An acidic helix next to a partly greasy stretch of strands poses a double problem for a binder. Carboxylates are costly to take out of water unless they gain polar partners, while nonpolar surfaces call for side chains that fit closely against them. The site here offers both, on an isochorismatase-like domain-containing protein from the bacterial candidate phyla, and the binder is a miniprotein of 65 residues. All the structures are computed predictions, and each outcome is a calculated assessment of the interface, with nothing measured.

Target sequence: MQETALVIINMQMAWTDKDSEYYLGNLDAMVEKMNYLIAYARELGYKIIFVKHHETEGVFSEKSPFSDFIPELAVEKDDIIIPKYKVSSFYQTKLEDELTGVKNLVVCGALTNLCVRMFVEEAYDREYRIALIDDLTVTYSEELHDTTLQDLVDTRSGLTILPLEKFID

Starting binder: MKFEPMTPAEKLEYRSYLALKRALRKAKTEEEKKAVKKKYAKIFAENKERFKEGGDTDVYLRPLK

In silico complex, binder last:
């Protein structure tokens, strides 16, 4: 019985390809750390879920190479991939079905203030126990990232926020 | 545990850590950065005294990058 799932949100080329209008800069170090978390989670038997964002057109369209997962991300052939077309990872997806029996969620990905935050809020309302891995989430600026985390700490008393190092300690 | 809610002490440390990060982003010189780090070392020490227990520490502290 898999009581814990690792949910990796939107780790796609749109953020890391210099030709993308959504380019965030070099995320190599973060992806390396994220791959360590993925390996850790596999070792512990966590359910591994990748959420993939799409839109009808543009860089996130299904045919766009910018919508592909970052190539260095440790996705395996048979991993669970949940495509989504809205900010919510739950809305009109199979994510909740894949979380049957899960009680604990480890969360990382992009963007801290948008899809990651929406997922945390929706999971919080569904009474999951949540560990948000703050150095494995990213958005357009550190100020926006930190402001989002501050607001979550202040308003979601049941949420756990910690760095990768403490999570795997 | 990893999935347990943060304690009041852990929340205070996390808020202080975020405030430190914001202060370091505003610091323009190495001297200003040193002053910020010294200020926050005192704040973290004061936080520990505020929630001092006879057992395990609840205080969360991360190294700066």
């Amino acid at each position: 019985m898999q009581e814990t799932a690792l949910v990796i949100i939107n780790m796609q080329m749109a953020w890391t390809d210099k030709d993308s209008e959504y380019y965030l800069g070099n995320l190599d170090a973060m992806v390396e750390k994220m791959n360590y978390l993925i390996a850790y989670a596999r070792e512990l038997g966590y359910k591994i879920i990748f959420v993939k964002h799409h839109e009808t057109e543009g860089v996130f369209s299904e045919k766009s190479p910018f919508s592909d997962f970052i190539p260095e991300l440790a996705v395996e052939k048979d991993d669970i991939i949940i495509p989504k077309y809205k900010v919510s990872s739950f809305y009109q997806t199979k994510l909740e079905d894949e979380l049957t029996g899960v009680k604990n969620l480890v969360v990382c990905g992009a963007l801290t203030n948008l899809c990651v935050r929406m997922f945390v809020e929706e999971a919080y309302d569904r009474e999951y126990r949540i560990a948000l891995i703050d150095d494995l989430t990213v958005t357009y600026s550190e100020e926006l990232h930190d402001t989002t985390l501050q607001d979550l700490v202040d308003t979601r008393s049941g949420l756990t926020i910690l760095p990768l190092e403490k999570f795997i300690d | 545990m990893k999935f347990e809610p943060m304690t009041p002490a852990e929340k205070l440390e996390y808020r202080s850590y975020l405030a430190l990060k914001r202060a370091l982003r505003k610091a323009k010189t190495e001297e200003e950065k040193k002053a910020v780090k010294k200020k926050y070392a005192k704040i973290f020490a004061e936080n520990k005294e505020r929630f001092k227990e006879g057992g395990d520490t609840d205080v969360y502290l991360r190294p700066l990058k």

The binder lays its N-terminal loop across the target's strands, sets helix 1 against the acidic helix, and brings helix 3 near the target's C-terminal end. Residues numbered above 65 always belong to the target; lower numbers belong to the binder unless stated otherwise. Each mutant is compared with the parent sequence, meaning the best design up to that point.

R15Q+A19S is favored by the calculation. In helix 1, R15 forms a salt bridge with target D154, which glutamine replaces with a hydrogen bond. Position 19 has no lasting contact as either alanine or serine, and M6 loses its packing against I161. These contacts do not explain the gain. The mutant becomes the parent sequence, carrying both changes forward.

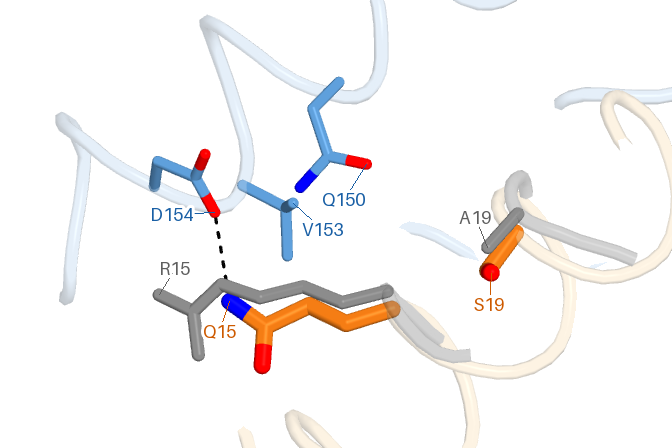
R15Q+A19S near target Q150, V153 and D154, with old side chains in gray, new ones in orange and target residues in blue. In every panel, a dashed line is a polar contact in that particular model; the text counts only contacts that most of the models share.

K21V+V59P+R62Q comes out far behind in the prediction. K21 in helix 1 lies against D146 and pairs with its charge, whereas the short, neutral valine hardly reaches it. In helix 3, proline gives up the packing of V59 on P163 and K166, and glutamine loses the salt bridge from R62 to E165. The binder shifts, so that R50 pairs with D134 but E49 sits near the like-charged E165. Lost charge pairs and proline's strain on a helix are both plausible causes, and the parent sequence stays.

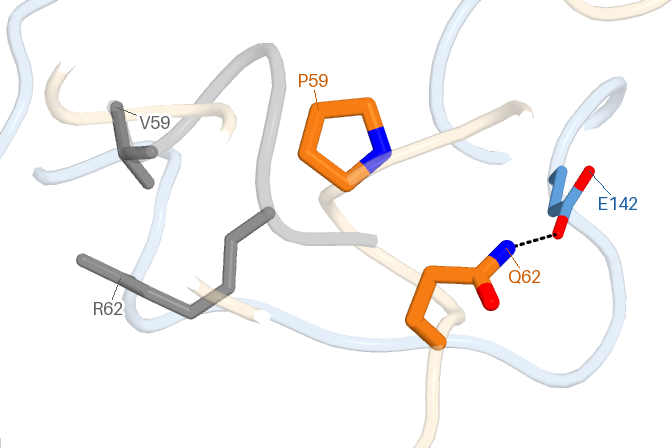
R62Q and V59P with target E142, the old binder superimposed on the new pose.

Q15R+D56H+P63L is predicted to stabilize the complex. Arginine restores the salt bridge to D154. In the loop before helix 3, D56 has no persistent partner, but histidine hydrogen-bonds to D134 and packs against it, I161, L162 and P163. A ring with polar nitrogens suits a spot where a carboxylate borders nonpolar side chains, making D56H a likely contributor, though it is not tested alone. Position 63 stays out of steady contact. Elsewhere M6 regains I161, Y14 picks up L149, and D58 comes near the like-charged E165. This is the new parent sequence, with A19S retained and position 15 back to arginine.

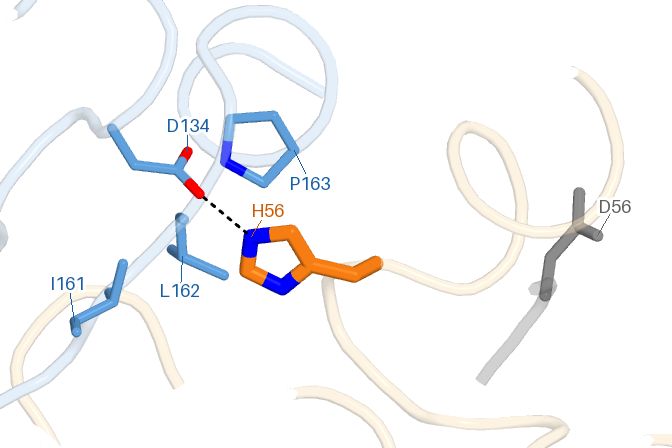
D56H among target D134, I161, L162 and P163, the old binder superimposed on the new pose.

With F3W+R22S, the modelled interaction gets weaker. F3, in the N-terminal loop, rests in a patch formed by the target's T4, N104, V106, R129, A131 and F167. Tryptophan keeps all of these and adds L105. Serine in helix 1, however, loses the salt bridge from R22 to E143, and R25 lets go of E143 too. Leaving that carboxylate without its partners may be the cost, although the larger ring could share the blame.

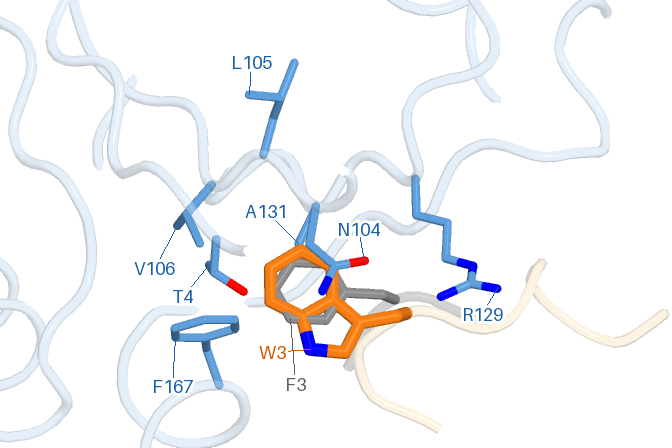
F3W against target T4, N104, L105, V106, R129, A131 and F167.

K21Y+R25K is strongly disfavored by the calculation. In the parent sequence, K21 pairs with E142 and D146, while R25, a turn further along helix 1, pairs with E143 and D146 and packs on E142. Tyrosine only grazes the acids, and K25 holds no steady contact. Lysine preserves the charge at 25, but it lacks the broad guanidinium group that may let arginine span neighboring carboxylates.

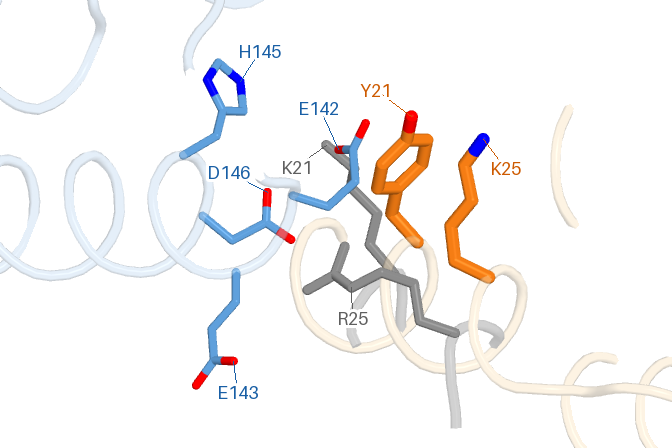
K21Y+R25K facing target E142, E143, H145 and D146.

H56L+R62E is predicted to destabilize the complex considerably. Leucine cannot hydrogen-bond to D134, and of the histidine's packing it retains only P163. Glutamate at 62 ends the salt bridge with E165, as expected when a cation becomes an anion. M6 also slips off V153 and Y14 off L149, suggesting that the disturbance spreads beyond the changed residues.

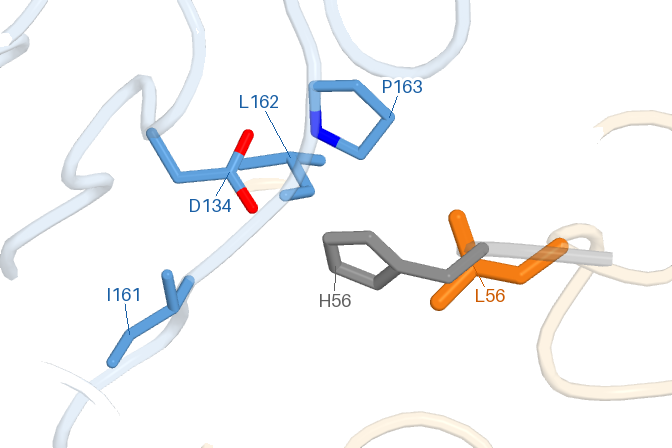
H56L beside target D134, I161, L162 and P163.

The prediction puts K21L+G55F+H56M well behind the parent sequence. Leucine at 21 loses the salt bridges to E142 and D146. Methionine at 56 behaves as leucine does there, touching P163 but abandoning D134, I161 and L162. F55, in the same loop, gains a backbone hydrogen bond to K166, while M6 and K11 lose packing around V153. Nonpolar side chains seem poor replacements for residues that engage carboxylates.

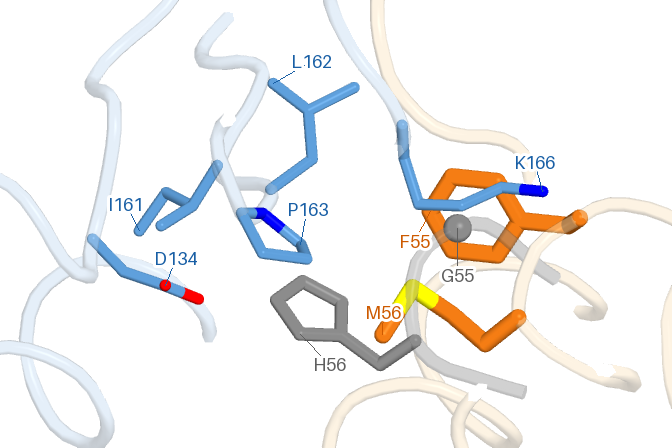
H56M and G55F near target D134, I161, L162, P163 and K166.

R15E+R22Q makes the modelled interaction much weaker. E15 packs on V153 but puts a negative charge beside D154, turning an attraction into a likely repulsion. Q22 scarcely meets E143, and R25 again loses its salt bridge to that residue. Since neutral glutamine at 15 appears in a favored mutant, the result need not mean that arginine is essential there; the acid, the losses at E143, or both could account for it.

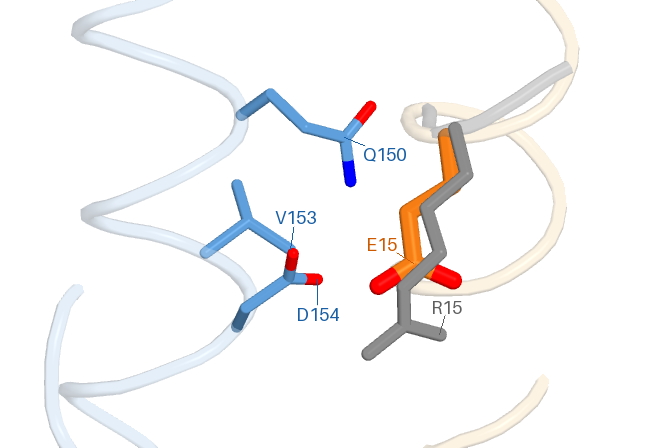
R15E next to target Q150, V153 and D154.

The calculation heavily disfavors F3M+K21Q. Methionine stays in the strand patch and reaches I130, but loses V106 and the target's T4. Next door, K2 gives up its hydrogen bonds to target Y40 and the F167 backbone, as M1 settles against target Y46 and F167. A flexible chain may hold this loop less firmly than a flat ring does. Q21, polar but uncharged, also forfeits the lysine's salt bridges.

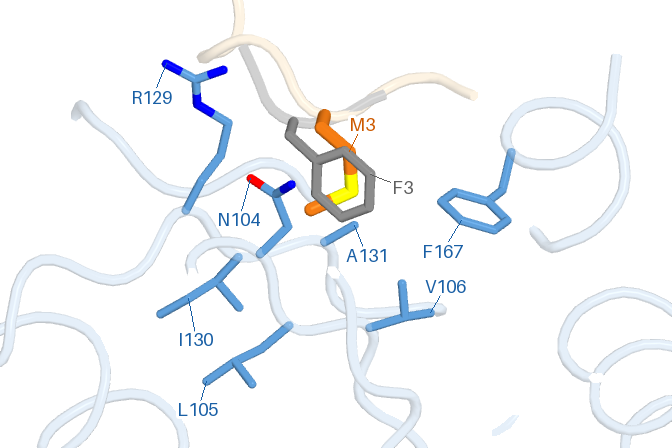
F3M against target N104, L105, V106, R129, I130, A131 and F167.

K2F+L18T comes out behind in the prediction. F2 packs on L162, K166 and F167 and makes a backbone hydrogen bond to T160, but loses the lysine's bonds to target Y40 and the F167 backbone. In helix 1, L18 lies against D146 and Q150; the smaller threonine keeps D146 and hydrogen-bonds to Q150. Y14 meanwhile loses its hydrogen bond to D134. The new contacts apparently do not repay the old ones.

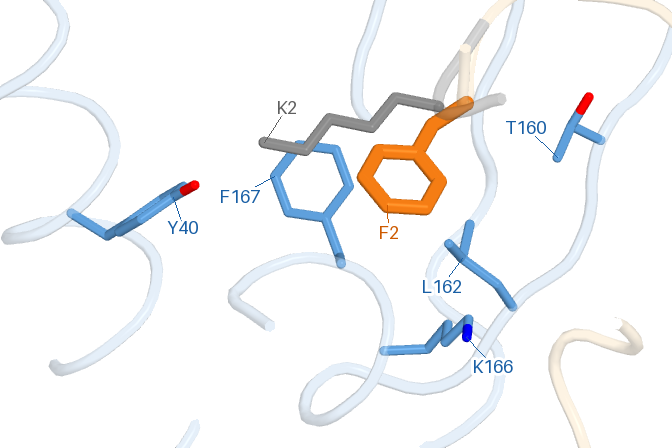
K2F near target Y40, T160, L162, K166 and F167.

F3L+E4M+Y14V is predicted to destabilize the complex sharply. Leucine at 3 touches only N104. In helix 1, Y14 uses its ring to cover L149, V153 and I161 and its hydroxyl to bond with D134, and valine is too short for either job. M4 retains the hydrogen bond to T160, which comes from the backbone and so needs no particular side chain. Removing the two aromatic rings is the likelier source of the loss.

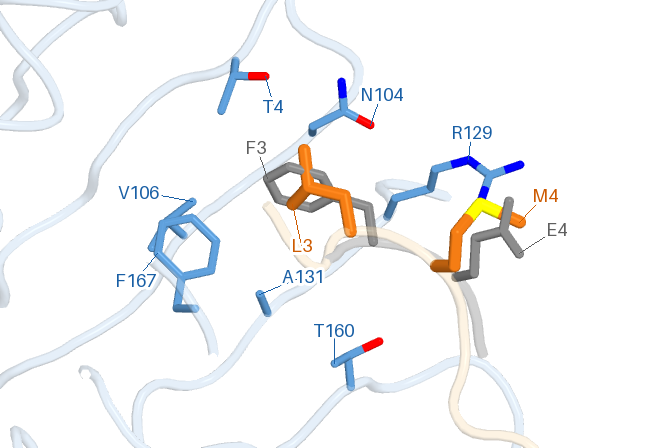
F3L and E4M with target T4, N104, V106, R129, A131, T160 and F167.

M6Q+R15Y+R25Y falls far behind in the calculation. The changes put a polar amide where M6 packs on V153, T160 and I161, and remove arginines that pair with D154, E143 and D146. The prediction cannot place this mutant on the target with confidence, so there are no reliable new contacts to interpret.

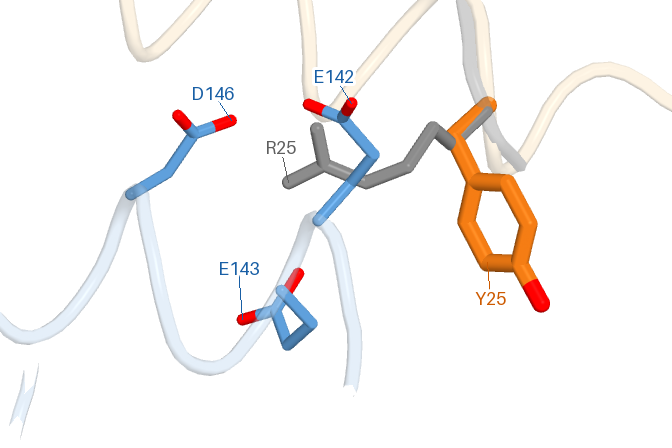
R25Y near target E142, E143 and D146, the mutant superimposed on the earlier design's pose.

For M1K+F3D, the modelled interaction is far weaker. Position 1 only brushes the target with either side chain. D3 gains a salt bridge to R129 and still touches N104, but leaves V106, A131, F167 and target T4. A charge pair at the edge of this patch appears to be a poor trade for covering its nonpolar surface.

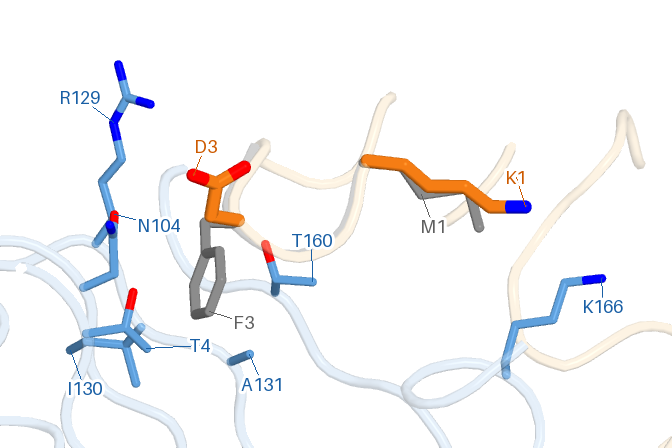
F3D and M1K with target T4, N104, R129, I130, A131, T160 and K166.

K11S+G55E+D58E is disfavored by the calculation. Serine in helix 1 largely loses the packing of K11 on V153, a reminder that lysine has a useful hydrocarbon stem. E55 packs on L162 and K166, where glycine barely makes contact. In helix 3, E58 gains a salt bridge to K166 but, like the aspartate, remains close to the negative E165. The lost packing, or the loss of glycine's backbone freedom, may outweigh these additions.

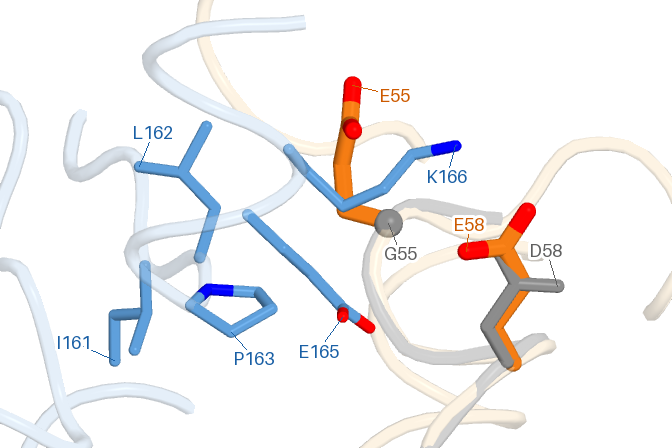
G55E and D58E near target I161, L162, P163, E165 and K166.

M1Y+G55E is predicted to be much less stable in complex than the parent sequence. Y1 gains packing on F167, E55 rests on L162, and D58 pairs with K166, while H56 loses I161. The contacts do little to explain so large a drop. Both mutants containing G55E fall behind, which hints that this loop prefers glycine without establishing it.

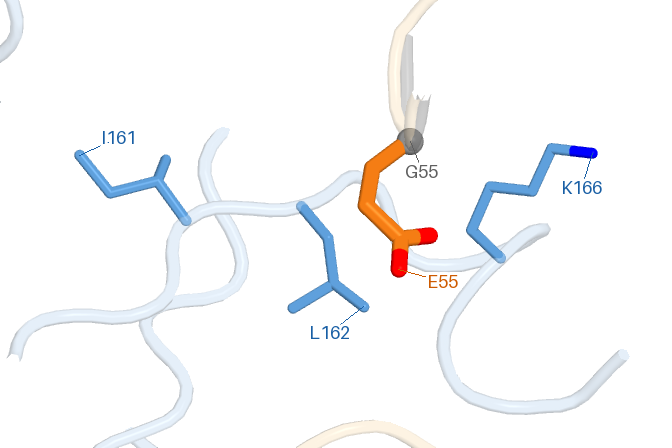
G55E beside target I161, L162 and K166.

F3Y+K11R also lands well behind in the prediction. Tyrosine keeps the phenylalanine's packing and adds a hydrogen bond to target Y46. Arginine keeps V153, bonds to its backbone and reaches S157. Again H56 loses I161, but otherwise the contacts offer no clear reason. A new hydrogen bond replaces bonds to water, so it need not bring a net gain.

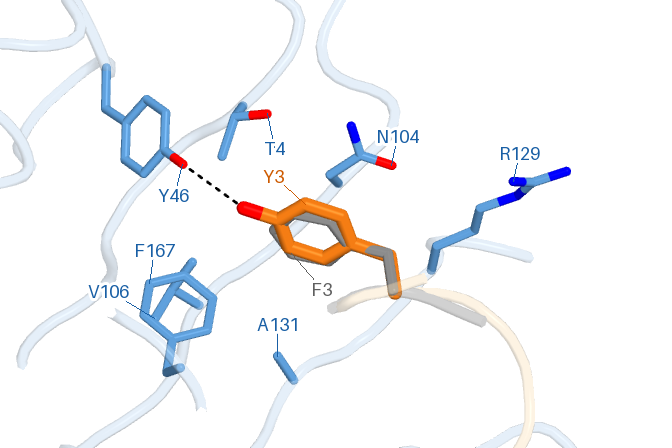
F3Y among target T4, Y46, N104, V106, R129, A131 and F167.

K11F+R62H greatly weakens the modelled interaction. Phenylalanine packs on V153 as lysine does, but M6 loses both V153 and I161, perhaps crowded by the ring. Histidine at 62, shorter than arginine and mostly neutral, does not sustain the salt bridge to E165.

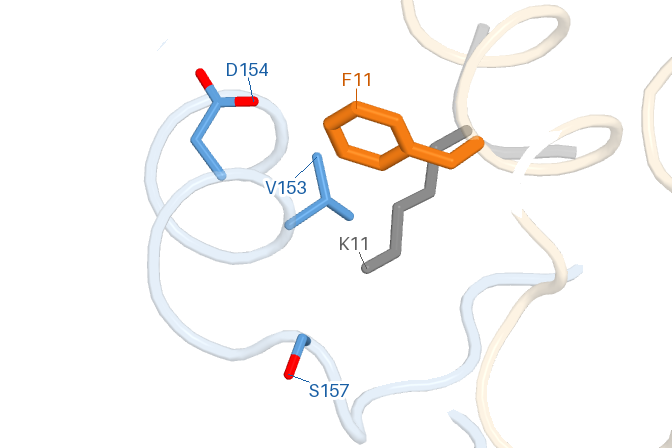
K11F near target V153, D154 and S157.

K2R+F3Y+K11E is disfavored by a wide margin in the calculation. Despite keeping the charge, R2 loses the hydrogen bonds to target Y40 and the F167 backbone and makes only glancing contacts. Y3 again bonds to target Y46 and adds a backbone bond to T160, but drops A131. E11 still packs on V153, though it brings a negative charge toward an acidic helix. The loosened hold at position 2 is one plausible cause among these.

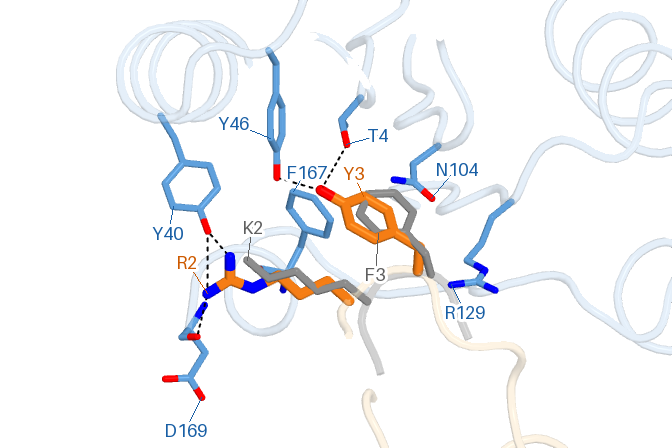
F3Y and K2R with target T4, Y40, Y46, N104, R129, F167 and D169.

H56L+V59I+R62K is predicted to destabilize the complex substantially. K62 preserves the salt bridge to E165, and I59 extends the valine's packing from P163 to E165 and K166. L56 touches P163 and K166 but again loses D134, I161 and L162, and Y14 comes off L149. Because the charge pair at 62 survives this time, the result points more directly to the histidine, though the other changes may contribute.

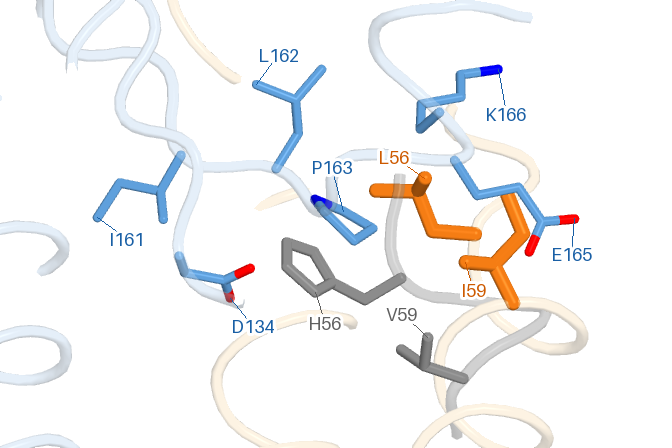
H56L and V59I near target D134, I161, L162, P163, E165 and K166.

The best design overall is the parent sequence produced by Q15R+D56H+P63L. It differs from the start by A19S+D56H+P63L and comes out far ahead of it in the prediction, with a confidently modelled interface. Of these three residues, only H56 contacts the target steadily.

Final binder: MKFEPMTPAEKLEYRSYLSLKRALRKAKTEEEKKAVKKKYAKIFAENKERFKEGGHTDVYLRLLK

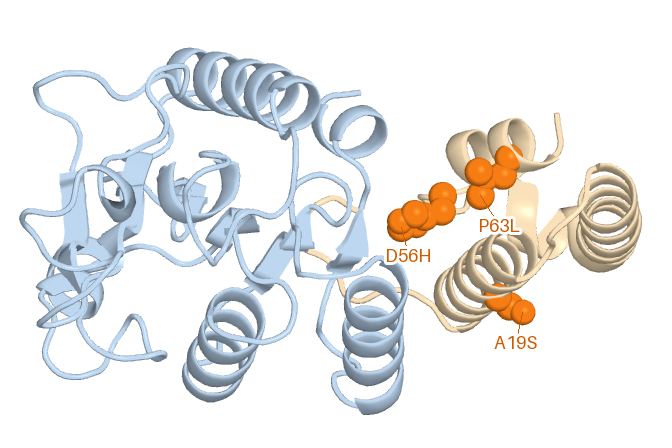
The whole final complex, with the target in pale blue, the binder in pale orange and side chains that differ from the start as orange spheres.

Since every mutant combines changes, preferences at single positions remain inferences. Along the acidic helix, the predictions favor long cations: K21, R22 and R25 facing E142, E143 and D146, with L18 packed alongside. Opposite D154, position 15 can take a hydrogen-bond donor, either arginine or glutamine. At the strands, they favor phenylalanine at 3, K2 bonded to target Y40 and the F167 backbone, and M6 and the stem of K11 against V153. Where D134 borders nonpolar surface, they favor rings that can both pack and hydrogen-bond, Y14 and H56, with V59 on P163 and a cation at 62 for E165 nearby. The changes to avoid, by these predictions, are neutral or acidic replacements in the 21, 22 and 25 cluster, acids facing D154 or E165 at 15 and 62, smaller side chains at 3 and 14, and purely nonpolar ones at 56. Extra contacts alone are no assurance of a better modelled complex.